# Shaping a minibinder against 6-carboxy-5,6,7,8-tetrahydropterin synthase

The target is 6-carboxy-5,6,7,8-tetrahydropterin synthase, a bacterial enzyme of queuosine biosynthesis.

Target sequence: MFEIRVKHKFIARHALTNYRGATEKSHNHEWLCEAFIRSENLDEAGCAVDFIKVDEALSKITSEIEGSDVNAHPFFNGKSPSAENMAFFIFKKLESKIENHGAKLVRVTISEDPDHAASFIRE

The site spans strands carrying Lys9, Ile11, Arg13, Asn28 and Glu30, together with a neighbouring helix and the loop containing Glu66 through Asp69. It is largely polar, with Ile11 as its main hydrophobic feature.

Starting binder sequence: GHAEAIRAFRAEIDALIAGAERMEPRDLHRRLVDLMFAMLDERFARGERRADPAEKEIWARYRPLSREVQRRIRRQ

A model of the two together, with the target as the first chain:
């Protein structure tokens, strides 16, 4: 079993909703996204996945929330745009792009800063 | 106003693109983050939640440069 990690930083503005009974003040962040992919098999070049294609998919997915307030994206209608919910959003959008040749997306981690991160994990 | 701000943001992203090869990667990254934060702050100061077409054009110039600078930093 092989595991690979792809990193992607993006900029997004968000405000947690229902935080202590209110919506917090909106603020900018540089977020780190990490996608973890597992595969039992390698292709003829010895690669589990094409890193370039994964990078492109991540950039396209995060562009849906970079150019707008995360709170305004339809996925977050009724969901606080927390790191947890952003990890889930990205996981669900990226998952179908990865499942090829036995490779599976197993984790997306979103870090607000080096000390604070949240993950969506599917076993 | 907003038109003047957009001209300034566009001029800055274009200058960063033009100078990218001569800049230290971490300095370029810091400048890019500062620029995009300033754009977001300007939009929210206007009470707007969505990027207009001019802002979207600047984001489109930013994304390839941001990916390239992140790649350069990883190589260090």
């Amino acid at each position: 079993m092989f595991e690979i990690r792809v990193k992607h930083k993006f900029i997004a503005r968000h405000a947690l909703t229902n935080y202590r009974g209110a919506t917090e003040k909106s603020h900018n962040h540089e977020w780190l996204c990490e996608a973890f992919i597992r595969s039992e098999n390698l292709d003829e070049a010895g690669c589990a996945v094409d890193f370039i294609k994964v990078d492109e998919a991540l950039s396209k997915i995060t562009s849906e929330i970079e150019g707008s307030d995360v709170n305004a994206h339809p996925f977050f209608n009724g969901k606080s745009p927390s790191a947890e919910n952003m990890a889930f959003f990205i996981f669900k959008k990226l998952e179908s792009k990865i499942e090829n040749h036995g490779a599976k997306l197993v984790r997306v981690t979103i870090s607000e800063d080096p000390d604070h991160a949240a993950s969506f994990i599917r076993e | 106003g907003h038109a003047e701000a957009i001209r300034a943001f566009r001029a800055e992203i274009d200058a960063l693109i033009a100078g990218a090869e001569r800049m230290e990667p971490r300095d370029l990254h810091r400048r890019l983050v500062d620029l995009m934060f300033a754009m977001l702050d300007e939009r929210f100061a206007r009470g707007e939640r969505r990027a207009d077409p001019a802002e979207k054009e600047i984001w489109a110039r930013y994304r390839p440069l941001s990916r390239e600078v992140q790649r350069r930093i990883r190589r260090q």

This 76-residue minibinder lays its second helix across the strands, with further contacts from the following loop and the third helix. Each mutant is compared with the parent sequence, meaning the best design so far. However believable they look, the structures and binding effects here are all computed, not measured.

## Mutant 1: R43Q

Arg43, on the binder's second helix, hydrogen-bonds to the backbone of target Gly67. Swapping it for glutamine is predicted to strengthen binding, and R43Q joins the parent sequence.

Gln43 only grazes target Gly67, Ser68 and Asp69, so the contacts do not explain the gain. Perhaps a shorter, neutral side chain is easier to accommodate beside this loop.

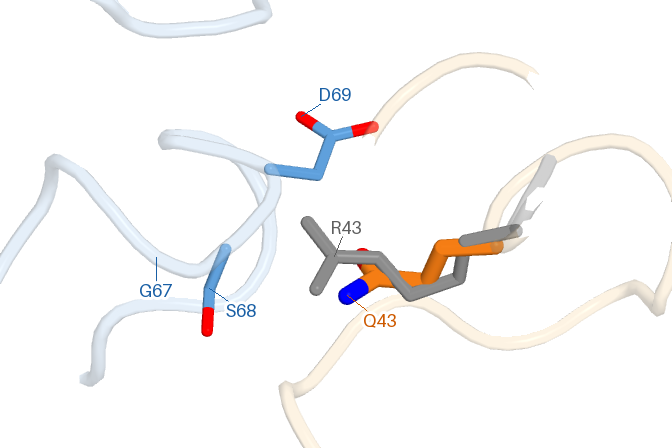
R43Q beside target Gly67, Ser68 and Asp69, with the old side chain in gray, the new one in orange and target residues in blue. Throughout, dashed lines are the polar contacts of just the one model drawn; only those that persist from model to model count as bonds in the text.

## Mutant 2: F37Y and F44K

Both swaps fall on the second helix, where Phe37 rests against target Ile11, Asn28 and His29, with a backbone hydrogen bond to Asn28, and Phe44 lies against target Arg13 and Ser26. Predicted binding is far weaker, and neither swap is kept.

The mutant cannot be placed reliably on the target. The added hydroxyl may crowd the strands, or the lysine may repel target Arg13, but these effects cannot be separated.

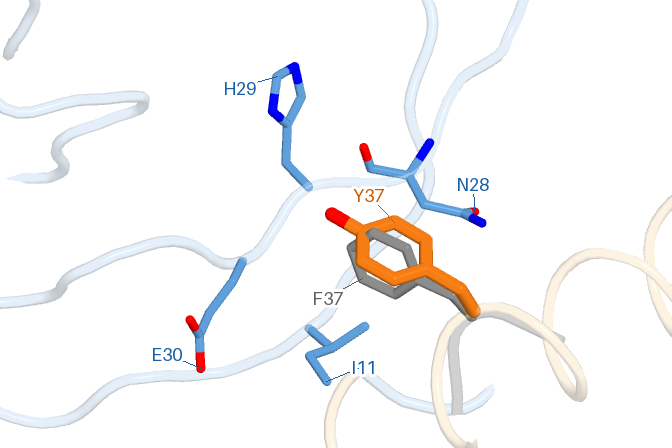
F37Y, with the mutant overlaid on the parent's pose, near target Ile11, Asn28, His29 and Glu30.

## Mutant 3: D41A and R50K

Binder Asp41, on the second helix, forms a salt bridge with target Arg13 and a hydrogen bond to Asn28. Arg50, in the binder's loop, hydrogen-bonds to the backbone of target Ala72. With both swapped, computed binding goes down sharply, so the parent sequence stands.

No trustworthy pose emerges. Losing the carboxylate is a plausible cause, although the shorter reach of lysine could contribute.

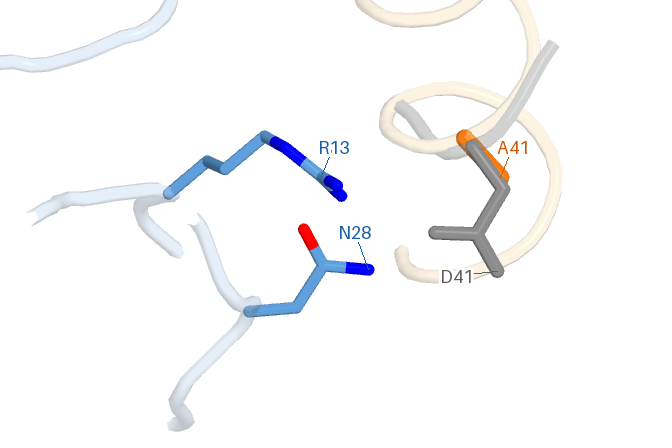
D41A, with the mutant overlaid on the parent's pose, near target Arg13 and Asn28.

## Mutant 4: R49M and Q70R

The binder's loop residue Arg49 pairs backbone to backbone with target Asp69 and leans on Asp69 and Ala72. Gln70, on the third helix, lies against target Lys9 and hydrogen-bonds to its backbone. The double mutant badly underperforms in silico and is dropped.

Its position on the target is uncertain. Methionine removes a positive charge near target Asp69, while arginine adds one near target Lys9, and either might be unfavorable.

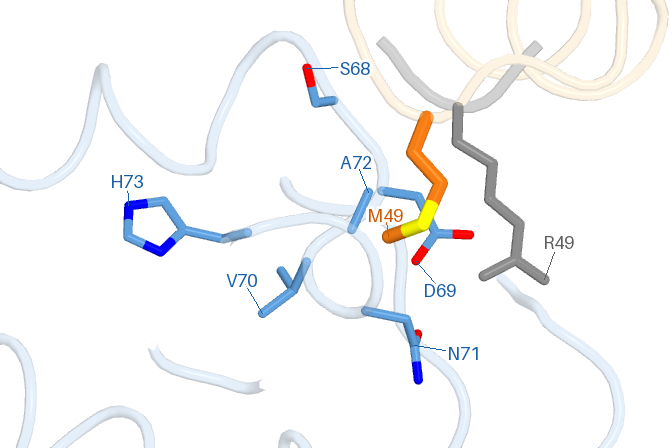
R49M, with the mutant overlaid on the parent's pose, beside target Ser68 through His73.

## Mutant 5: F37N

Binder Phe37 now changes alone, giving up the ring that meets target Ile11, Asn28 and His29. This mutant is predicted to bind more tightly and becomes the parent sequence.

Asn37 hydrogen-bonds to target Asn28. Elsewhere, binder Leu40 gains packing against target Ile11, and binder Arg49 gains a salt bridge with target Asp69. A small amide probably suits this polar spot and lets neighbouring residues settle closer.

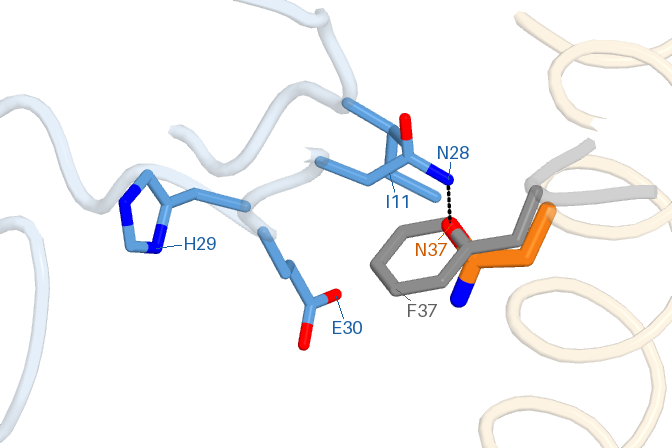
F37N with target Ile11, Asn28, His29 and Glu30.

## Mutant 6: L40I and R74L

Leu40, on the second helix, nestles among target Ile11, Ala12, Asn28, Gly67 and Ser68, with a backbone hydrogen bond to Arg13. Arg74, on the third helix, just brushes target Lys7. Together the swaps are predicted to weaken binding greatly, and both are discarded.

Ile40 touches target Ile11, Arg13, Asn28 and Gly67 but misses Ala12 and Ser68, while Leu74 rests against target Lys7 and Lys9. Branching close to the backbone may spoil the fit at position 40, though neither swap is tested alone.

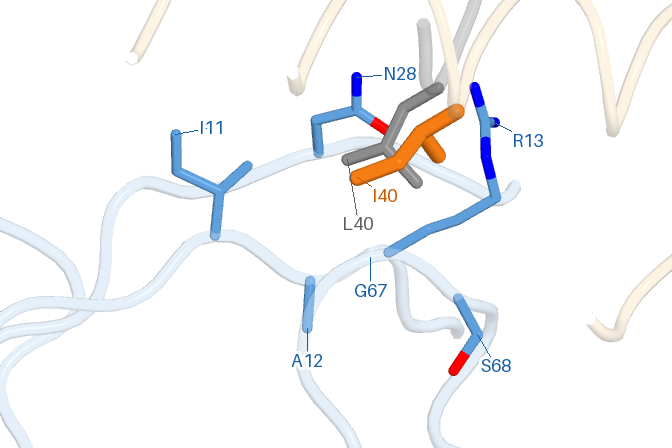
L40I among target Ile11, Ala12, Arg13, Asn28, Gly67 and Ser68.

## Mutant 7: H29N

The binder's His29, early in the second helix, hydrogen-bonds to target Glu30. With asparagine there, predicted binding is weaker, so histidine stays.

Asn29 finds no lasting partner, probably because it falls short of the glutamate. Binder Ala51 gains a backbone hydrogen bond to target Ser68, but binder Leu40 loses target Ala12 and Ser68, and binder Trp59 loses target Glu66.

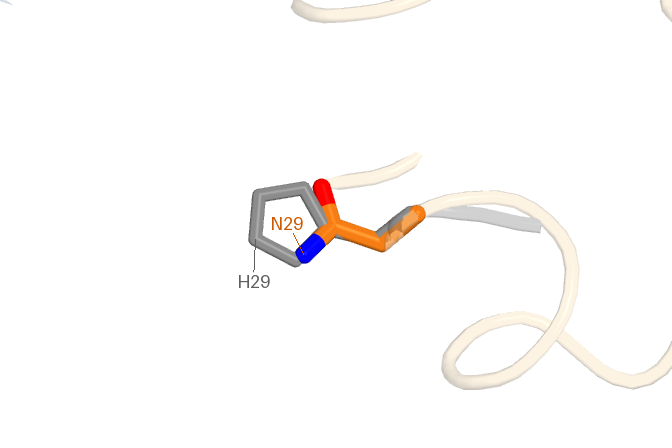
H29N, with the old binder overlaid on the new pose and no target residue close enough to draw.

## Mutant 8: F44H

In the current parent sequence, Phe44 lies against target Arg13. The histidine mutant outperforms it in silico, and F44H is carried forward.

His44 preserves that packing and adds a hydrogen bond to the same arginine. The likely advantage is that imidazole offers both a flat face and a nitrogen able to accept a hydrogen bond.

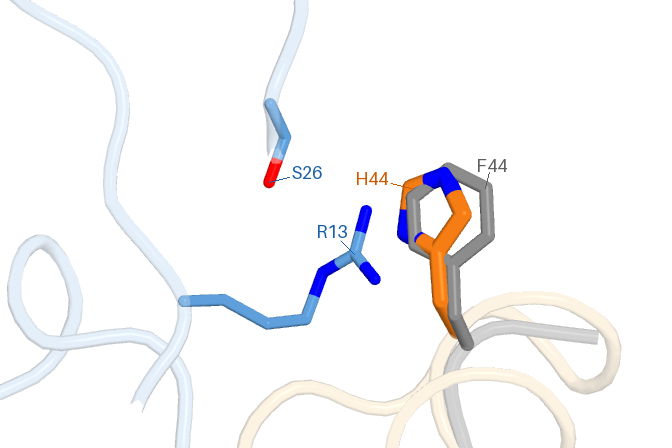
F44H with target Arg13 and Ser26.

## Mutant 9: D41T

This swap removes the binder carboxylate that engages target Arg13 and Asn28. Computed binding goes down steeply, and Asp41 is retained.

Thr41 makes only glancing contact with target Asn28. Binder Gln43 and Glu48 pick up hydrogen bonds to target Arg13, the latter involving backbone, but these apparently cannot replace the salt bridge.

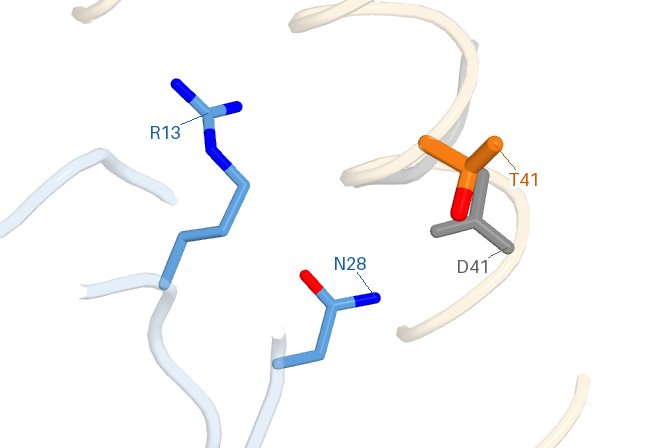
D41T with target Arg13 and Asn28.

## Mutant 10: R49P

Binder Arg49 now holds target Asp69 through both backbone pairing and a salt bridge, while resting against it and Ala72. The proline mutant is predicted to bind much more weakly and is set aside.

The backbone hydrogen bond survives, but the packing and salt bridge disappear. Binder Leu40 also loses target Ser68, and binder Gln43 loses a hydrogen bond that it makes to the target's Gly67 backbone in the parent. Proline may both strip useful contacts and constrain the loop awkwardly here.

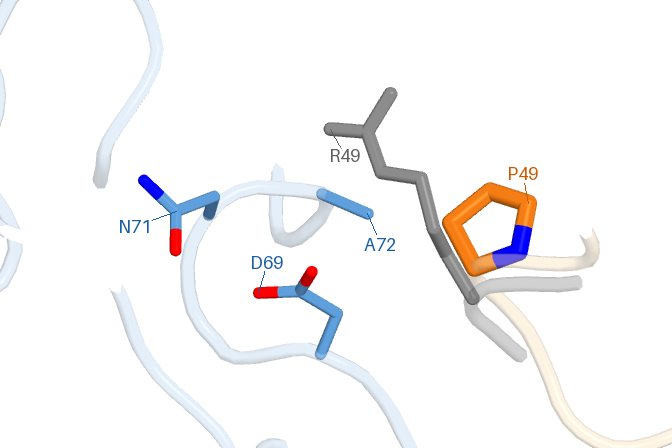
R49P with target Asp69, Asn71 and Ala72.

## Mutant 11: R63E

Arg63, on the binder's third helix, touches target Ser63 and forms a salt bridge with target Glu66. Reversing its charge is predicted to weaken binding substantially, so arginine remains.

Glu63 hydrogen-bonds to target Ser59 instead. Binder Tyr62 meets target Glu66, and binder Gln70 and Arg74 bond to the target backbone at Lys9 and Lys7, but binder Trp59 loses target Ile11. Turning attraction to Glu66 into repulsion probably outweighs the new contacts.

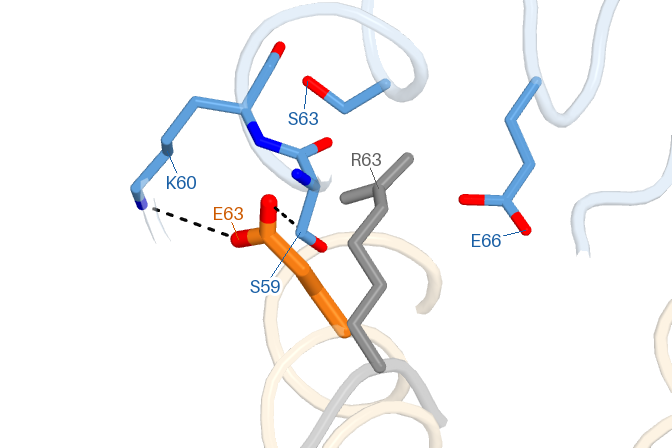
R63E with target Ser59, Lys60, Ser63 and Glu66.

## Mutant 12: D41L

Leucine resembles binder Asp41 in shape, but presents hydrocarbon where the aspartate bonds to target Arg13 and Asn28. Predicted binding is much weaker, leaving the parent sequence unchanged.

Leu41 scarcely reaches target Asn28, and binder Gln43 and Glu48 again bond to target Arg13. As with threonine, the missing negative charge is the likely problem.

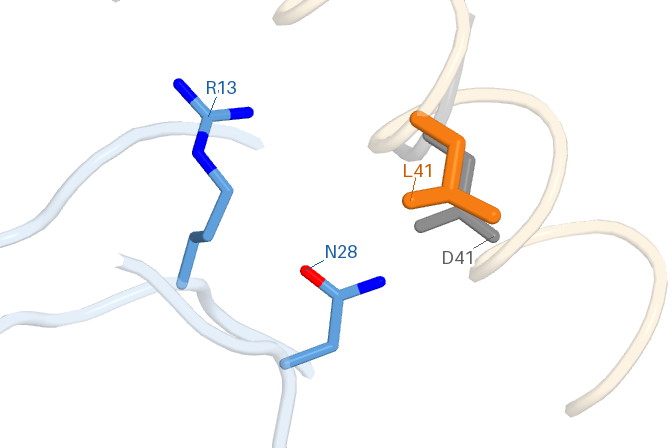
D41L with target Arg13 and Asn28.

## Mutant 13: L40S and W59F

Binder Leu40 sits between the target's strands and its Gly67 and Ser68, while Trp59, on the third helix, covers target Ile11, Glu66 and Gly67. When both shrink, computed binding goes down a long way, and the pair is rejected.

Ser40 trades packing for hydrogen bonds to target Arg13 and Asn28, and Phe59 reaches only target Gly67. Binder Asp41 loses its bond to target Asn28, although binder Gln70 gains one to the target's Lys9 backbone. Uncovering Ile11 may be costly, but each swap's share is unclear.

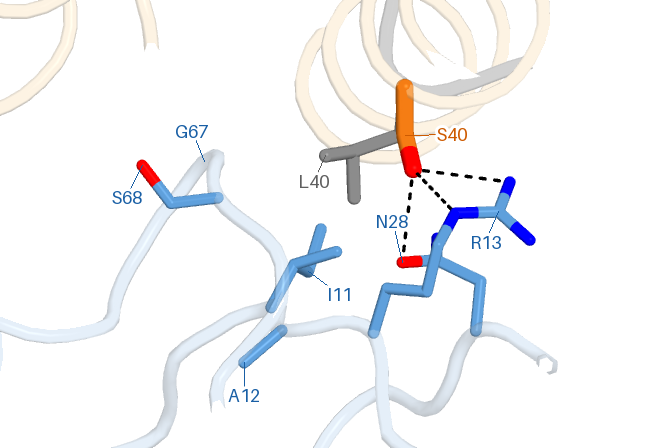
L40S in the double mutant, among target Ile11, Ala12, Arg13, Asn28, Gly67 and Ser68.

## Mutant 14: R49Q and A51P

In the binder's loop, Arg49 has its salt bridge and backbone pairing with target Asp69 and also touches Ala72, whereas Ala51 hardly meets target Gly67. The double mutant is predicted to bind more tightly, and both swaps enter the parent sequence.

Gln49 keeps the backbone pairing and packing, with a hydrogen bond replacing the salt bridge. Pro51 settles against target Ser68, while binder Arg63 loses contact with target Ser63. Proline here may steady the loop while glutamine preserves its grip, though neither can be credited alone.

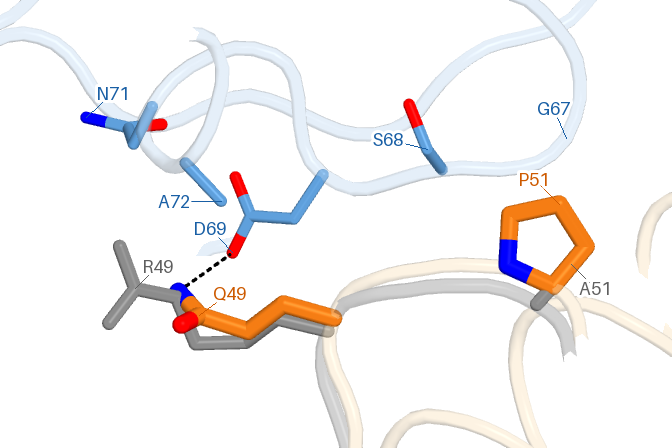
R49Q and A51P with target Gly67, Ser68, Asp69, Asn71 and Ala72.

## Mutant 15: M36I

Met36, on the binder's second helix, leans on target Ile11. The isoleucine version underperforms by a wide margin in silico and is not kept.

Ile36 still touches that residue, but binder Trp59 no longer does. At target Ser68, binder Pro51 gives way to Arg50, which packs and hydrogen-bonds there. The stiffer, branched side chain may disturb an arrangement that flexible methionine allows.

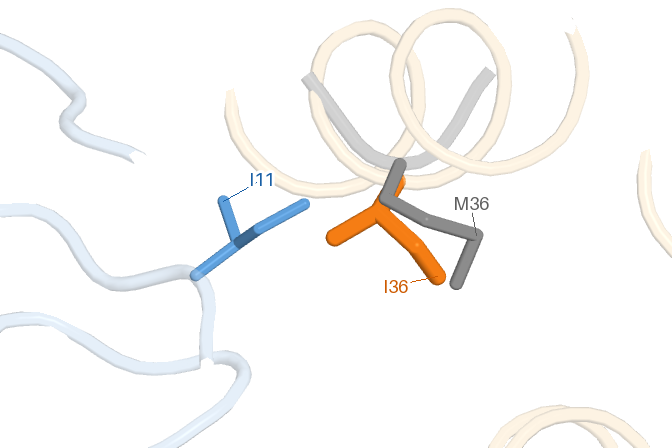
M36I with target Ile11.

## Mutant 16: D41R and Q49L

Binder Asp41 bonds to target Arg13 and Asn28, and binder Gln49 engages target Asp69 and Ala72. Swapping both is predicted to weaken binding severely, so the parent sequence holds.

Arg41 only skims the aspartate's partners, while Leu49 retains the backbone pairing and packing without the side-chain hydrogen bond. Binder Leu40 trades target Ser68 for Arg13, and binder Arg50 and Arg63 gain contacts with target Ala72 and Ser63. Repulsion from Arg13 would fit the other results at position 41, but Q49L may add to the cost.

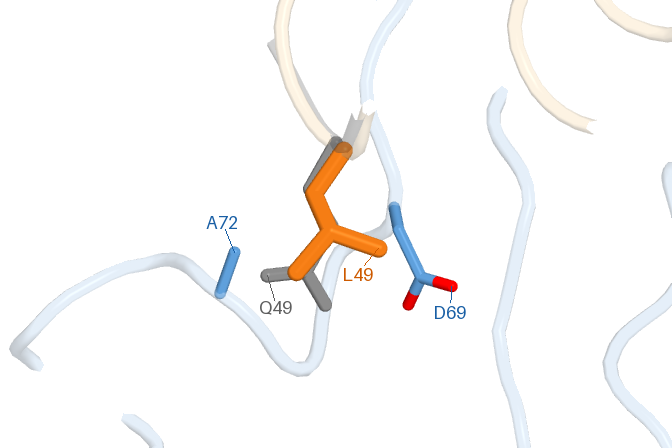
Q49L with target Asp69 and Ala72.

## Mutant 17: L40Y

Tyrosine replaces binder Leu40 amid target Ile11, Ala12, Asn28, Gly67 and Ser68. The mutant is predicted to bind far more weakly, and leucine stays.

Tyr40 lies against target Arg13, Asn28 and Gly67 and hydrogen-bonds to the Ser68 backbone, leaving Ile11 and Ala12 behind. The binder also moves on the target, suggesting that the ring is too large for this space.

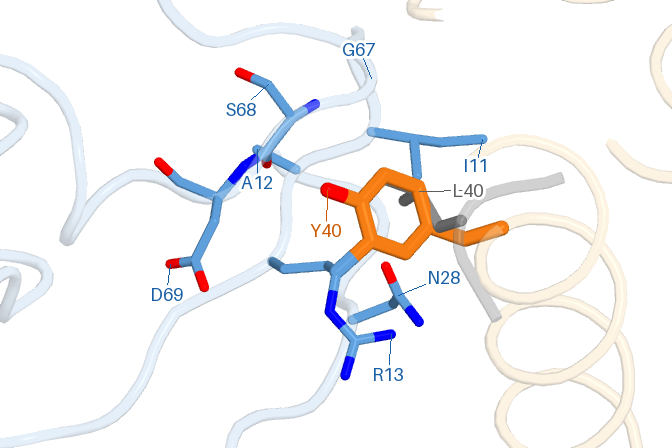
L40Y among target Ile11, Ala12, Arg13, Asn28, Gly67, Ser68 and Asp69.

## Mutant 18: L40S

Serine again replaces the leucine that bridges the target's strands and loop, this time with binder Trp59 intact. Computed binding goes down sharply, and the swap is dropped.

Ser40 hydrogen-bonds to target Arg13 and Asn28, while binder Asp41 again loses its bond to Asn28. Binder Arg63, Gln70 and Arg74 gain contacts with target Ser63, Lys9 and Asp55, respectively. These additions seem a poor substitute for leucine's hydrophobic fit.

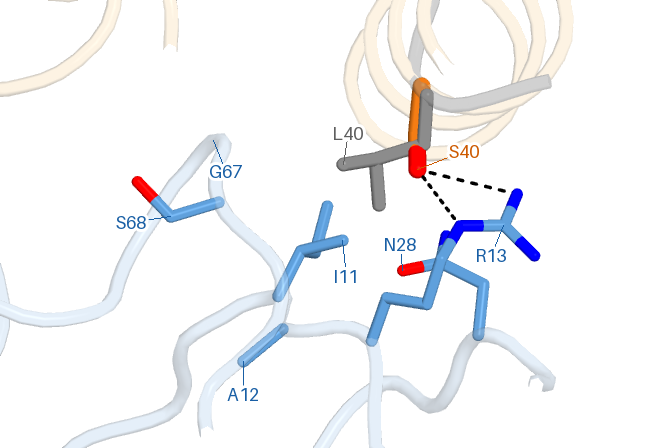
L40S among target Ile11, Ala12, Arg13, Asn28, Gly67 and Ser68.

## The resulting design

The best design is mutant 14, which carries F37N, R43Q, F44H, R49Q and A51P. Its predicted binding is far stronger than that of the starting binder, and its interface is modelled with confidence.

Final binder sequence: GHAEAIRAFRAEIDALIAGAERMEPRDLHRRLVDLMNAMLDEQHARGEQRPDPAEKEIWARYRPLSREVQRRIRRQ

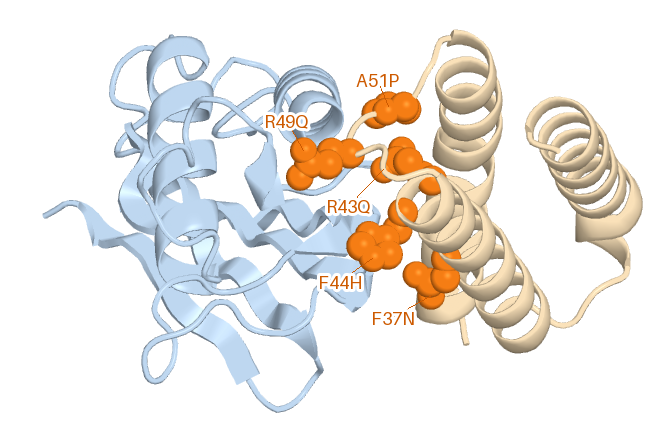
The whole final complex, with the target in pale blue, the binder in pale orange and side chains that differ from the start as orange spheres.

## What this target wants from a binder

The predictions favor a closely fitted hydrophobic cluster over target Ile11, built from binder Val33, Met36, Leu40 and Trp59. Position 40 does best with leucine, rather than something small and polar or large and aromatic, and position 36 prefers methionine to isoleucine.

Around that cluster, they favor complementary charges: binder Asp41 against target Arg13, and binder Arg63 against target Glu66. Elsewhere, moderately sized polar groups do well, with binder His29 at target Glu30, Asn37 at target Asn28, Gln43 at the target's Gly67 backbone and His44 at target Arg13. Binder Gln70 meets target Lys9, though it is never varied alone. In the binder's loop, the favored combination is Gln49 at target Asp69 with Pro51 against target Ser68.

The predictions argue against removing the negative charge at position 41, reversing the charge at 63, shortening the side chain at 29 or placing proline at 49. Extra contacts at the edges do not restore computed binding in mutants that lose the central packing or these charge pairs.